User: The target is the ChrB N-terminal domain-containing protein from Gammaproteobacteria.

Target sequence: MKLWLALVIGLPTANATARMRAWRTLKASGAAVLRDGVYLLPHSQDCLETFQAVEHDILAINGTAYLLPVHDPDGERFAPLFDRREDYMQLHEDIERCLSQLTSQTAQASIKHARKLRKAMTSLNKIDFFPGEVRSQVSAKLSELEQSCASVMTH

Starting minibinder: MTQDEFQRLFERADGDPQQQIELAKEFLRDFKARLAAGEDDFAERAEDAEPIAFLMELVEEMARESPELREGYRELLAIAAQ

Folding the sequences together gives this model.
């Protein structure tokens, strides 16, 4: 039976800066939003540490926070919330577009764009808790783009 | 303005909620201008849309607690509706 982590929070309105920081941390963690104030992550050490840090920050500004281990009641409800296939497909389309526009005349702009795509891939990989074949396919395509950018620069 | 630049400026404006709302309006205007012009790719547009939804909720709550912020919130709503 797979365990999950739920973070149930109530933020005070008095500290917008702390609220923005907590939101940025939760967004970067890849947490699913079950509803307002209820966030979900897989039960891993990294996810636990992330939720503990958010819990600590919220409690420090007199908010409320509960970090709860939970089970998926049907065994199939939570994992689909972390499906990144569509995100990888969009990234793949962007990589193909960059490849199609790469010439000696566009090299500088395309190389800059390829660096943004690598950063996006790295960020997406960090929140892809259940990786599949699409991740490998997109990773290979991004490497192809990077090799093509390097070849254009040497010629 | 990038999301990272916005985040840094927003945090630097801590203790100045009027300035924080002005920054939110600027970020939303910039996002809508880029969207209308079609200048960014899909990944860049999607990355910026999530903070806007959060900002709308945050500013709403700020204005609920502080009546002097309600005009700024109304202005943010007007930009969003354009």
């Amino acid at each position: 039976m797979k365990l999950w982590l739920a973070l149930v929070i109530g933020l005070p309105t008095a500290n917008a800066t702390a609220r923005m920081r907590a939101w940025r941390t939760l967004k970067a963690s890849g947490a699913a939003v079950l509803r307002d104030g209820v966030y979900l992550l897989p039960h891993s050490q990294d996810c636990l540490e992330t939720f503990q840090a958010v819990e600590h920050d919220i409690l420090a500004i007199n908010g409320t926070a509960y970090l709860l281990p939970v089970h998926d009641p049907d065994g199939e409800r939570f994992a689909p919330l972390f499906d990144r296939r569509e995100d990888y497909m969009q990234l793949h389309e962007d990589i193909e577009r960059c490849l199609s526009q790469l010439t000696s005349q566009t090299a500088q702009a395309s190389i800059k764009h390829a660096r943004k795509l690598r950063k996006a891939m790295t960020s997406l990989n960090k929140i892809d808790f259940f990786p599949g074949e699409v991740r490998s396919q997109v990773s290979a395509k991004l490497s192809e783009l990077e090799q093509s950018c390097a070849s254009v620069m040497t010629h | 303005m990038t999301q990272d630049e916005f985040q840094r400026l927003f945090e630097r404006a801590d203790g100045d909620p009027q300035q924080q709302i002005e920054l939110a309006k600027e970020f939303l205007r910039d996002f809508k201008a880029r969207l209308a012009a079609g200048e960014d790719d899909f990944a860049e547009r999607a990355e910026d849309a999530e903070p806007i939804a959060f900002l709308m909720e945050l500013v709403e709550e700020m204005a609920r607690e502080s009546p002097e912020l309600r005009e700024g919130y109304r202005e943010l709503l007007a930009i969003a509706a354009q």

All structures and changes in binding here are predictions, not measurements.

Binder Glu61, in helix 3, forms a salt bridge with target Arg19. Does the E61D mutant weaken or strengthen the predicted association?

Model: It strengthens it in the prediction and becomes the reference, the design that the next mutation is made from and compared with. The shorter Asp61 keeps the salt bridge, while binder Phe42 gains packing against target Asp87, Leu91 and Ala120. The shorter reach may let the binder settle differently.

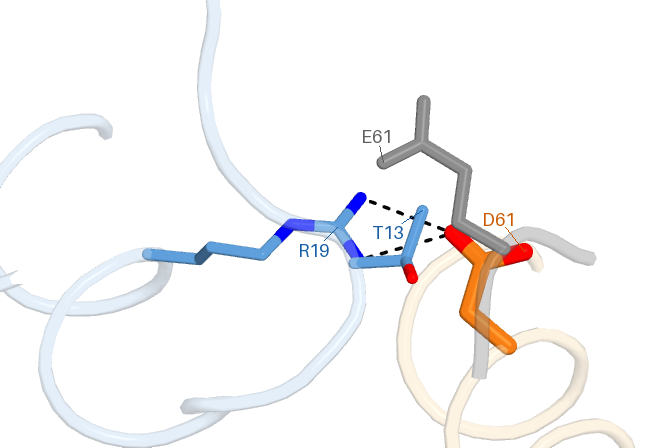
E61D near target Thr13 and Arg19, with the old side chain gray, the new one orange and target residues blue. Dashes in these pictures mark polar contacts in a single prediction; the discussion ignores those that don't recur across predictions.

User: Binder loop residue Asp41 hydrogen-bonds to target His113 and lies against the like-charged Asp94. Binder Phe42 touches target Asp87, Gln90, Leu91, Ala120 and Leu124, with a backbone hydrogen bond to Asp94. Gain, loss or no change from D41F with F42P?

Model: A predicted gain, and both mutations carry forward. Phe41 rests against target Asp94, Arg97, Cys98 and His113. Pro42 makes little contact, and binder Ala43 now supplies the backbone bond to Asp94. Trading charge repulsion for aromatic packing plausibly helps, though neither mutation is tested alone.

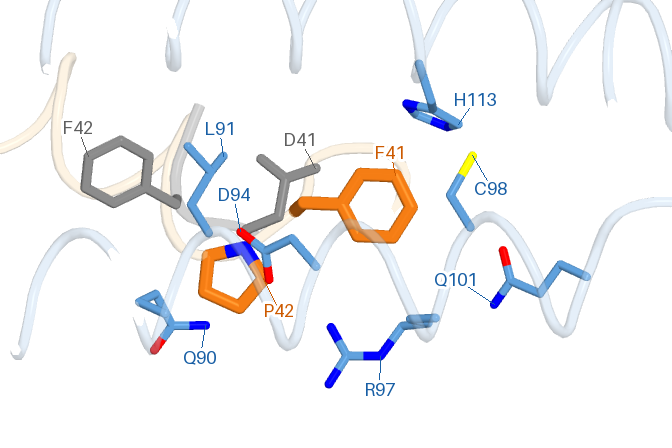
D41F and F42P with target residues including Gln90, Asp94, Arg97 and His113.

User: In binder helix 3, Glu50 and Pro51 both touch target Trp23, and Glu50 also packs and pairs with target Lys27. Should E50D with P51F be considered a downgrade from the reference?

Model: No, it is a large predicted upgrade and the new reference. Asp50 retains the Lys27 salt bridge, while Phe51 spreads across target Met20, Trp23 and Arg24. Broader packing and the removal of a helical proline could both contribute, but the two mutations share the credit.

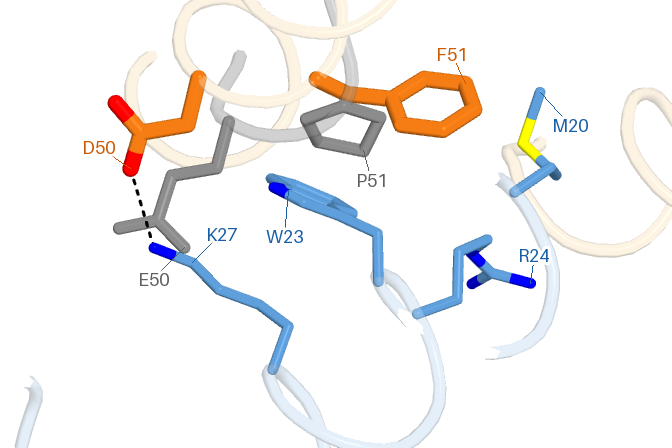
E50D and P51F beside target Met20, Trp23, Arg24 and Lys27.

User: Binder Phe51 now covers target Met20, Trp23 and Arg24. Predict the consequence of F51M for target engagement.

Model: Probably no change in computed engagement, so Phe51 stays. Met51 reaches the same residues, suggesting that this patch needs hydrophobic bulk more than an aromatic ring.

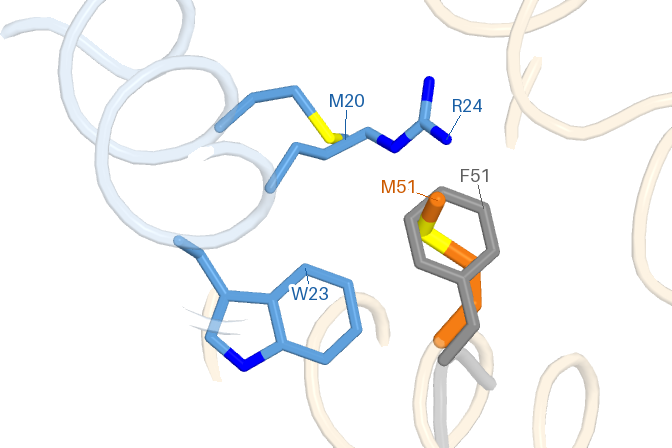
F51M beside target Met20, Trp23 and Arg24.

User: In binder helix 3, Ala43 grazes target Gln90, and Glu65 touches and hydrogen-bonds to target Thr13. True or false: A43T with E65V strengthens binding.

Model: False; predicted binding is essentially unchanged, and the reference stands. Thr43 packs against Gln90 and hydrogen-bonds to target Asp94, while Val65 hardly reaches Thr13. The changes may cancel, or both may matter little.

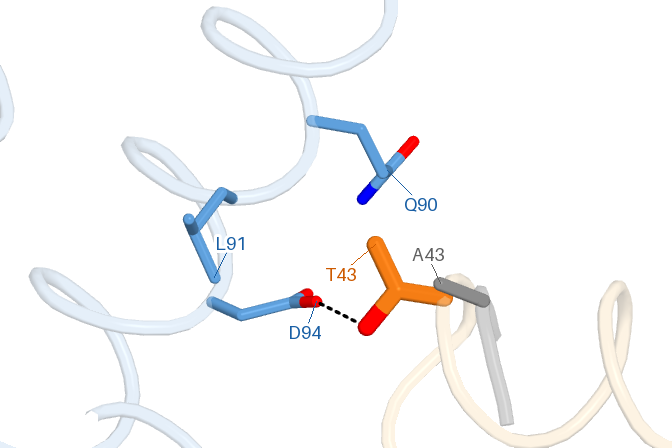
A43T near target Gln90, Leu91 and Asp94.

User: Binder Phe10, in helix 1, sits against target Ala16, Thr17 and Met20. Binder loop residue Asp14 touches and hydrogen-bonds to Thr17. Does F10P with D14V disrupt the association?

Model: Yes, the predicted association is severely disrupted, and the pair is dropped. The mutant cannot be placed reliably on the target, so its contacts are unknown. Proline removes the ring and may distort the helix, while valine's side chain cannot hydrogen-bond. Either could be responsible.

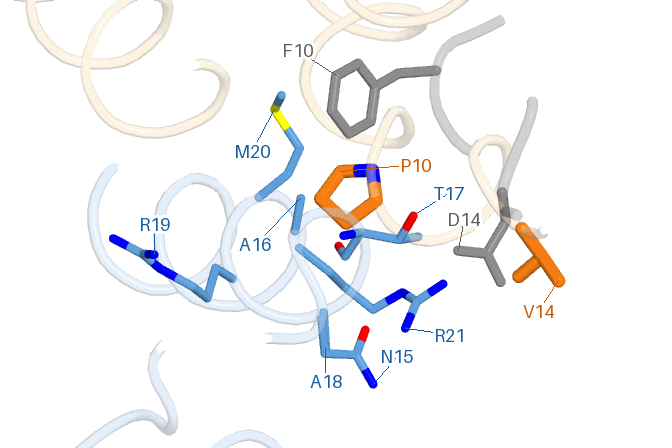
F10P and D14V overlaid on the reference pose, near target Ala16, Thr17 and Met20.

User: Binder Phe6, also in helix 1, touches target Met20. Does F6W weaken or strengthen the association?

Model: It greatly weakens the modelled association, so Phe6 stays. No dependable bound arrangement emerges to explain why. Tryptophan's larger ring may not fit the space that phenylalanine occupies.

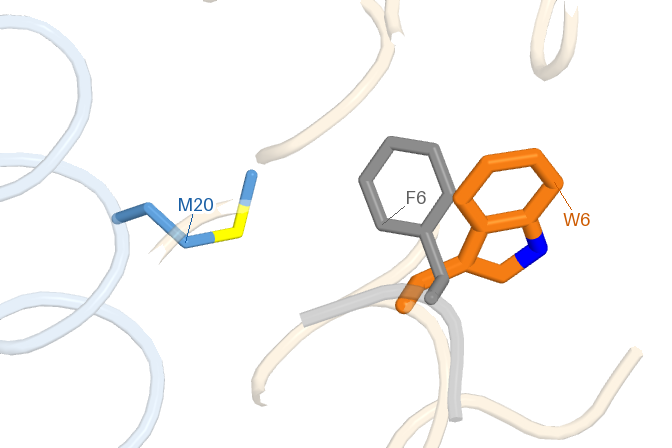
F6W overlaid on the reference pose, beside target Met20.

User: Binder Glu11, in helix 1, rests on target Thr17 and forms a salt bridge with Arg21. Gain, loss or no change from E11L?

Model: No predicted change, and the reference keeps Glu11. Leu11 lies against target Thr17, Met20 and Arg21. The salt bridge seems dispensable, at least when nonpolar packing replaces it.

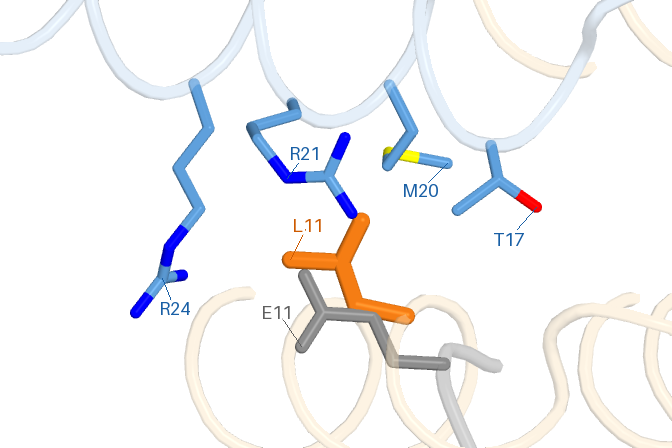
E11L among target Thr17, Met20, Arg21 and Arg24.

User: Binder Gln3, in helix 1, hydrogen-bonds to target Arg24, and binder Phe41 contacts target Asp94, His113 and Leu117. Is Q3E with F41Q a downgrade from the reference?

Model: Yes, a predicted downgrade, so neither is kept. Glu3 forms a salt bridge with Arg24. Gln41 still touches Asp94 and hydrogen-bonds to target Arg97, but leaves His113 and Leu117. Losing that packing is a plausible cause, although Q3E may contribute.

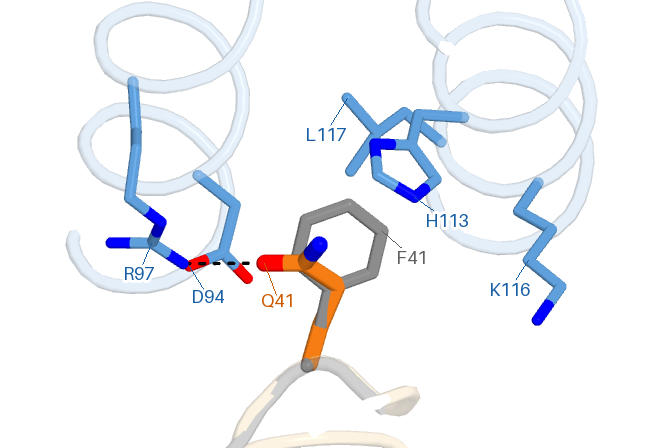
F41Q near target Asp94, Arg97, His113 and Leu117.

User: Binder Glu11 meets target Thr17 and Arg21, while binder Glu65 hydrogen-bonds to target Thr13. Predict the consequence of E11Q with E65R for engagement.

Model: Weaker engagement is expected, and the reference stands. Gln11 now touches target Leu11 and Trp23, while Arg65 pairs with target Asp87 close to the like-charged Arg84. Such different partners suggest that the binder has shifted, perhaps because the added positive charge suits the original arginine-rich site poorly.

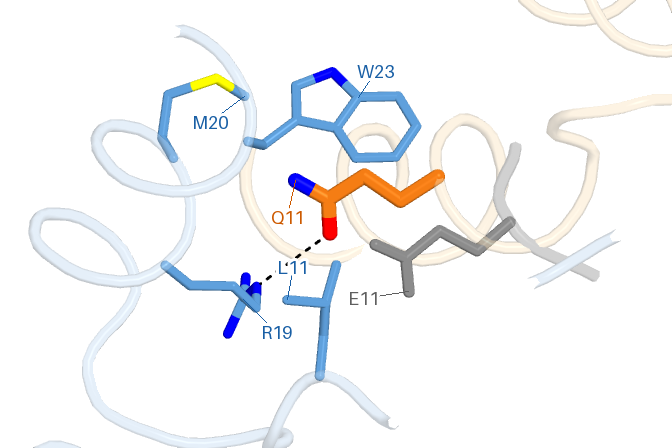
E11Q near target Leu11, Arg19, Met20 and Trp23, with the reference binder overlaid on the mutant's pose.

User: Binder Pro42, at the start of helix 3, only brushes target Gln90, Asp94 and Arg97. True or false: P42A strengthens binding.

Model: False; computed binding is about the same, so Pro42 remains. Ala42 packs against Gln90 and makes a backbone hydrogen bond to Asp94. Proline itself therefore seems unnecessary here.

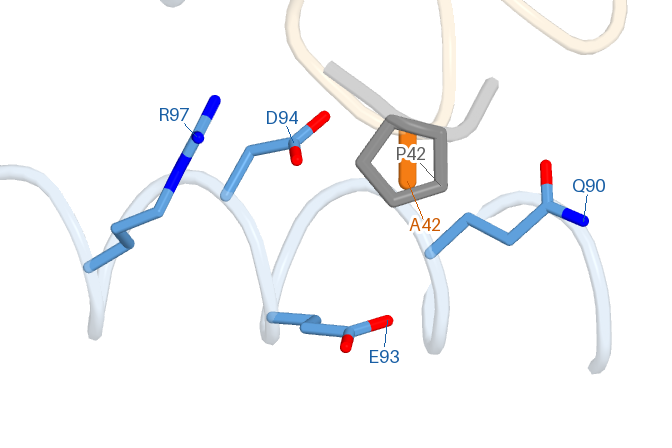
P42A near target Gln90, Glu93, Asp94 and Arg97.

User: Binder Gln3 hydrogen-bonds to target Arg24. Does Q3F disrupt the association?

Model: Yes, the modelled association weakens, and Gln3 stays. Phe3 leans on Arg24 without the hydrogen bond, and binder Phe51 loses its own contact with that arginine. The new ring may compete with Phe51 while sacrificing a polar interaction.

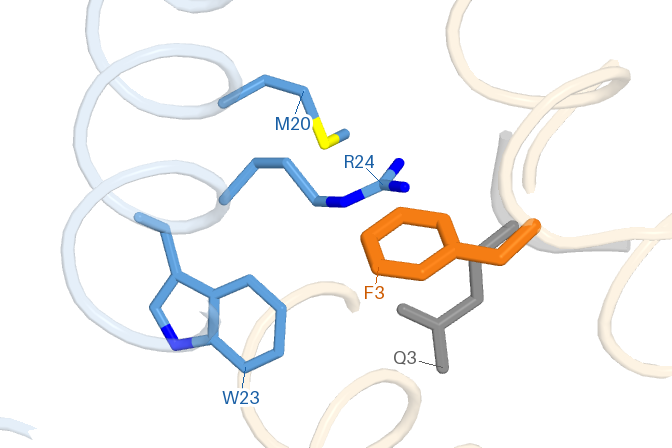
Q3F near target Met20, Trp23 and Arg24.

User: Binder Glu11 touches target Thr17 and pairs with Arg21, and binder Glu65 bonds to target Thr13. Does E11Y with E65D weaken or strengthen the association?

Model: It sharply weakens the predicted association, and both are discarded. Tyr11 contacts target Thr17, Met20 and Arg21, while Asp65 scarcely reaches Thr13. Leu11 and Val65 make similar contacts in mutants that hold level with the reference, so the contacts do not explain this loss.

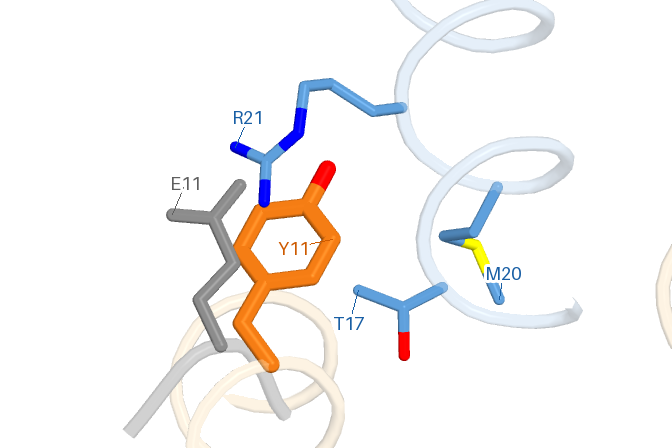
E11Y beside target Thr17, Met20 and Arg21.

User: Binder Ala49, in helix 3, has no consistent target contact. Gain, loss or no change from A49R?

Model: No change is predicted, and Ala49 stays. Arg49 also finds no lasting partner, probably because this position lies outside the interface.

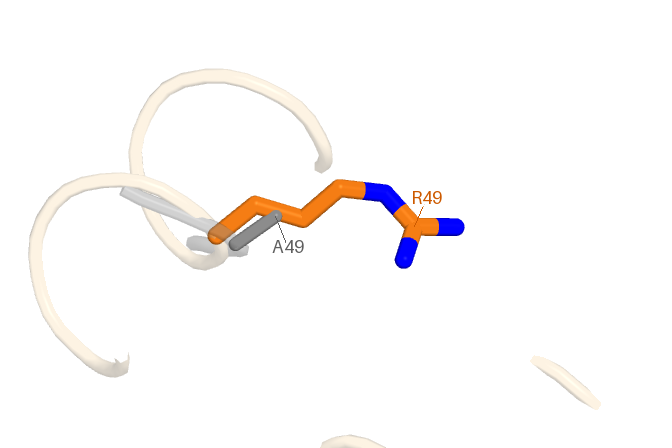
A49R, with no target residue close enough to be drawn.

User: In binder helix 1, Asp4 forms a salt bridge with target Arg24, and Phe10 covers target Ala16, Thr17 and Met20. Should D4E with F10T count as a downgrade?

Model: Yes, a large predicted downgrade, leaving the reference in place. Glu4 has no stable target contact, and Thr10 reaches only Met20. Target Thr17 also loses packing from binder Asp14 and a hydrogen bond from binder Gln20. Both mutants lacking Phe10 fare badly, suggesting that its ring anchors this region, but each carries a second mutation.

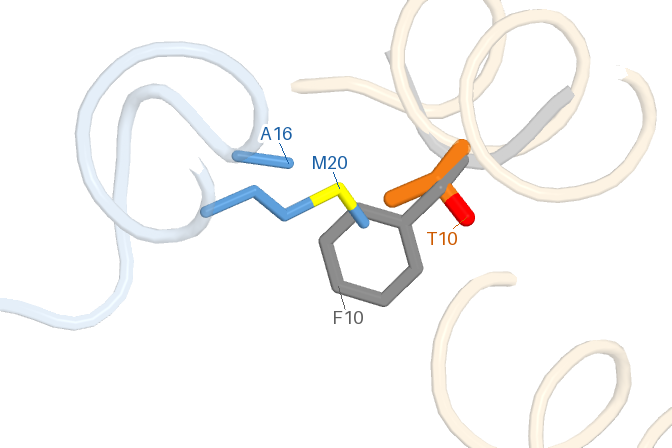
F10T near target Ala16 and Met20, with the reference binder overlaid on the mutant's pose.

User: Binder loop residue Asp40 forms a salt bridge with target Lys116, as binder Asp50 does with target Lys27. Does D40K with D50R disrupt the association?

Model: Yes, severely in the prediction, and neither is kept. Lys40 finds no steady partner, and Arg50 merely skims target Trp23. Both salt bridges disappear, as do the polar bonds from binder Gln3, Asp4 and Gln7 to target Arg24. Positive charges facing the target's lysines probably push the binder out of position, though their separate effects are unknown.

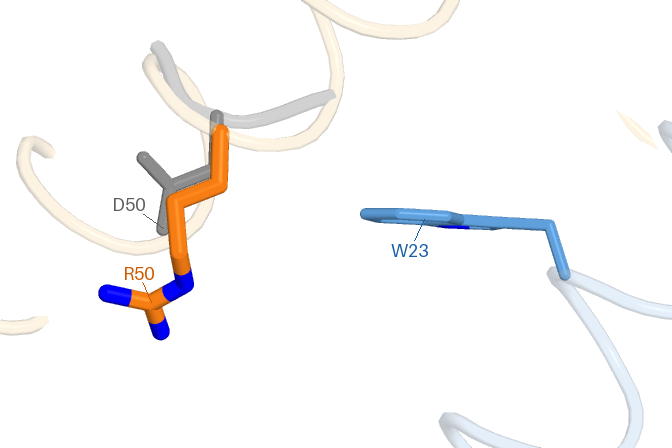
D50R near target Trp23, with the reference binder overlaid on the mutant's pose.

User: Which design is best overall?

Model: The one carrying D41F, F42P, E50D, P51F and E61D. Its predicted binding is far better than that of the starting design, and its interface is modelled with confidence.

Final sequence: MTQDEFQRLFERADGDPQQQIELAKEFLRDFKARLAAGEDFPAERAEDADFIAFLMELVEDMARESPELREGYRELLAIAAQ

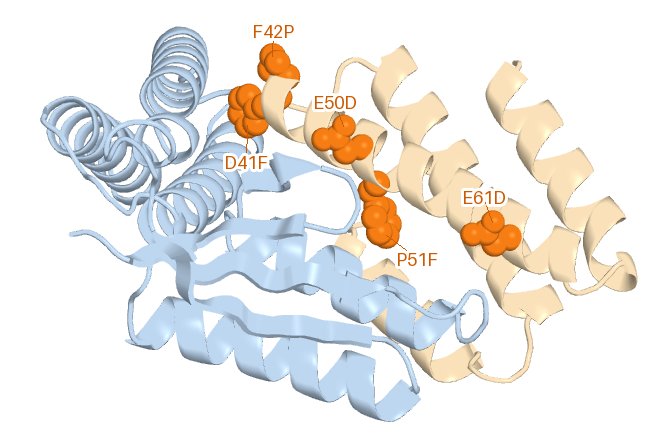
The final complex, with the target pale blue, the binder pale orange and side chains that differ from the start as orange spheres.

User: What does this target want from a binder?

Model: The predictions favor a hydrophobic center over target Ala16, Met20 and Trp23, supplied by binder Phe6, Phe10, Phe51, Phe54, Leu58 and Met62. Methionine serves about as well as phenylalanine at position 51. At a second patch, they favor designs with binder Phe41 against target His113 and Leu117.

Around that center, acidic binder side chains meet the target's positive charges: Asp4 with Arg24, Asp50 with Lys27, Asp40 and Glu44 with Lys116, and Asp61 with Arg19, where aspartate does better than glutamate. Binder Gln3 and Gln7 hydrogen-bond to target Arg24, and binder Asp14 and Gln20 to target Thr17. There is some freedom elsewhere, since the binder tolerates Leu11, Ala42 or Arg49.

The predictions argue against tryptophan at binder position 6 and phenylalanine at 3. On the evidence of paired mutations only, they also disfavor giving up Phe10 or Phe41, reversing the charges at 40 and 50, and replacing Glu11 and Glu65 together.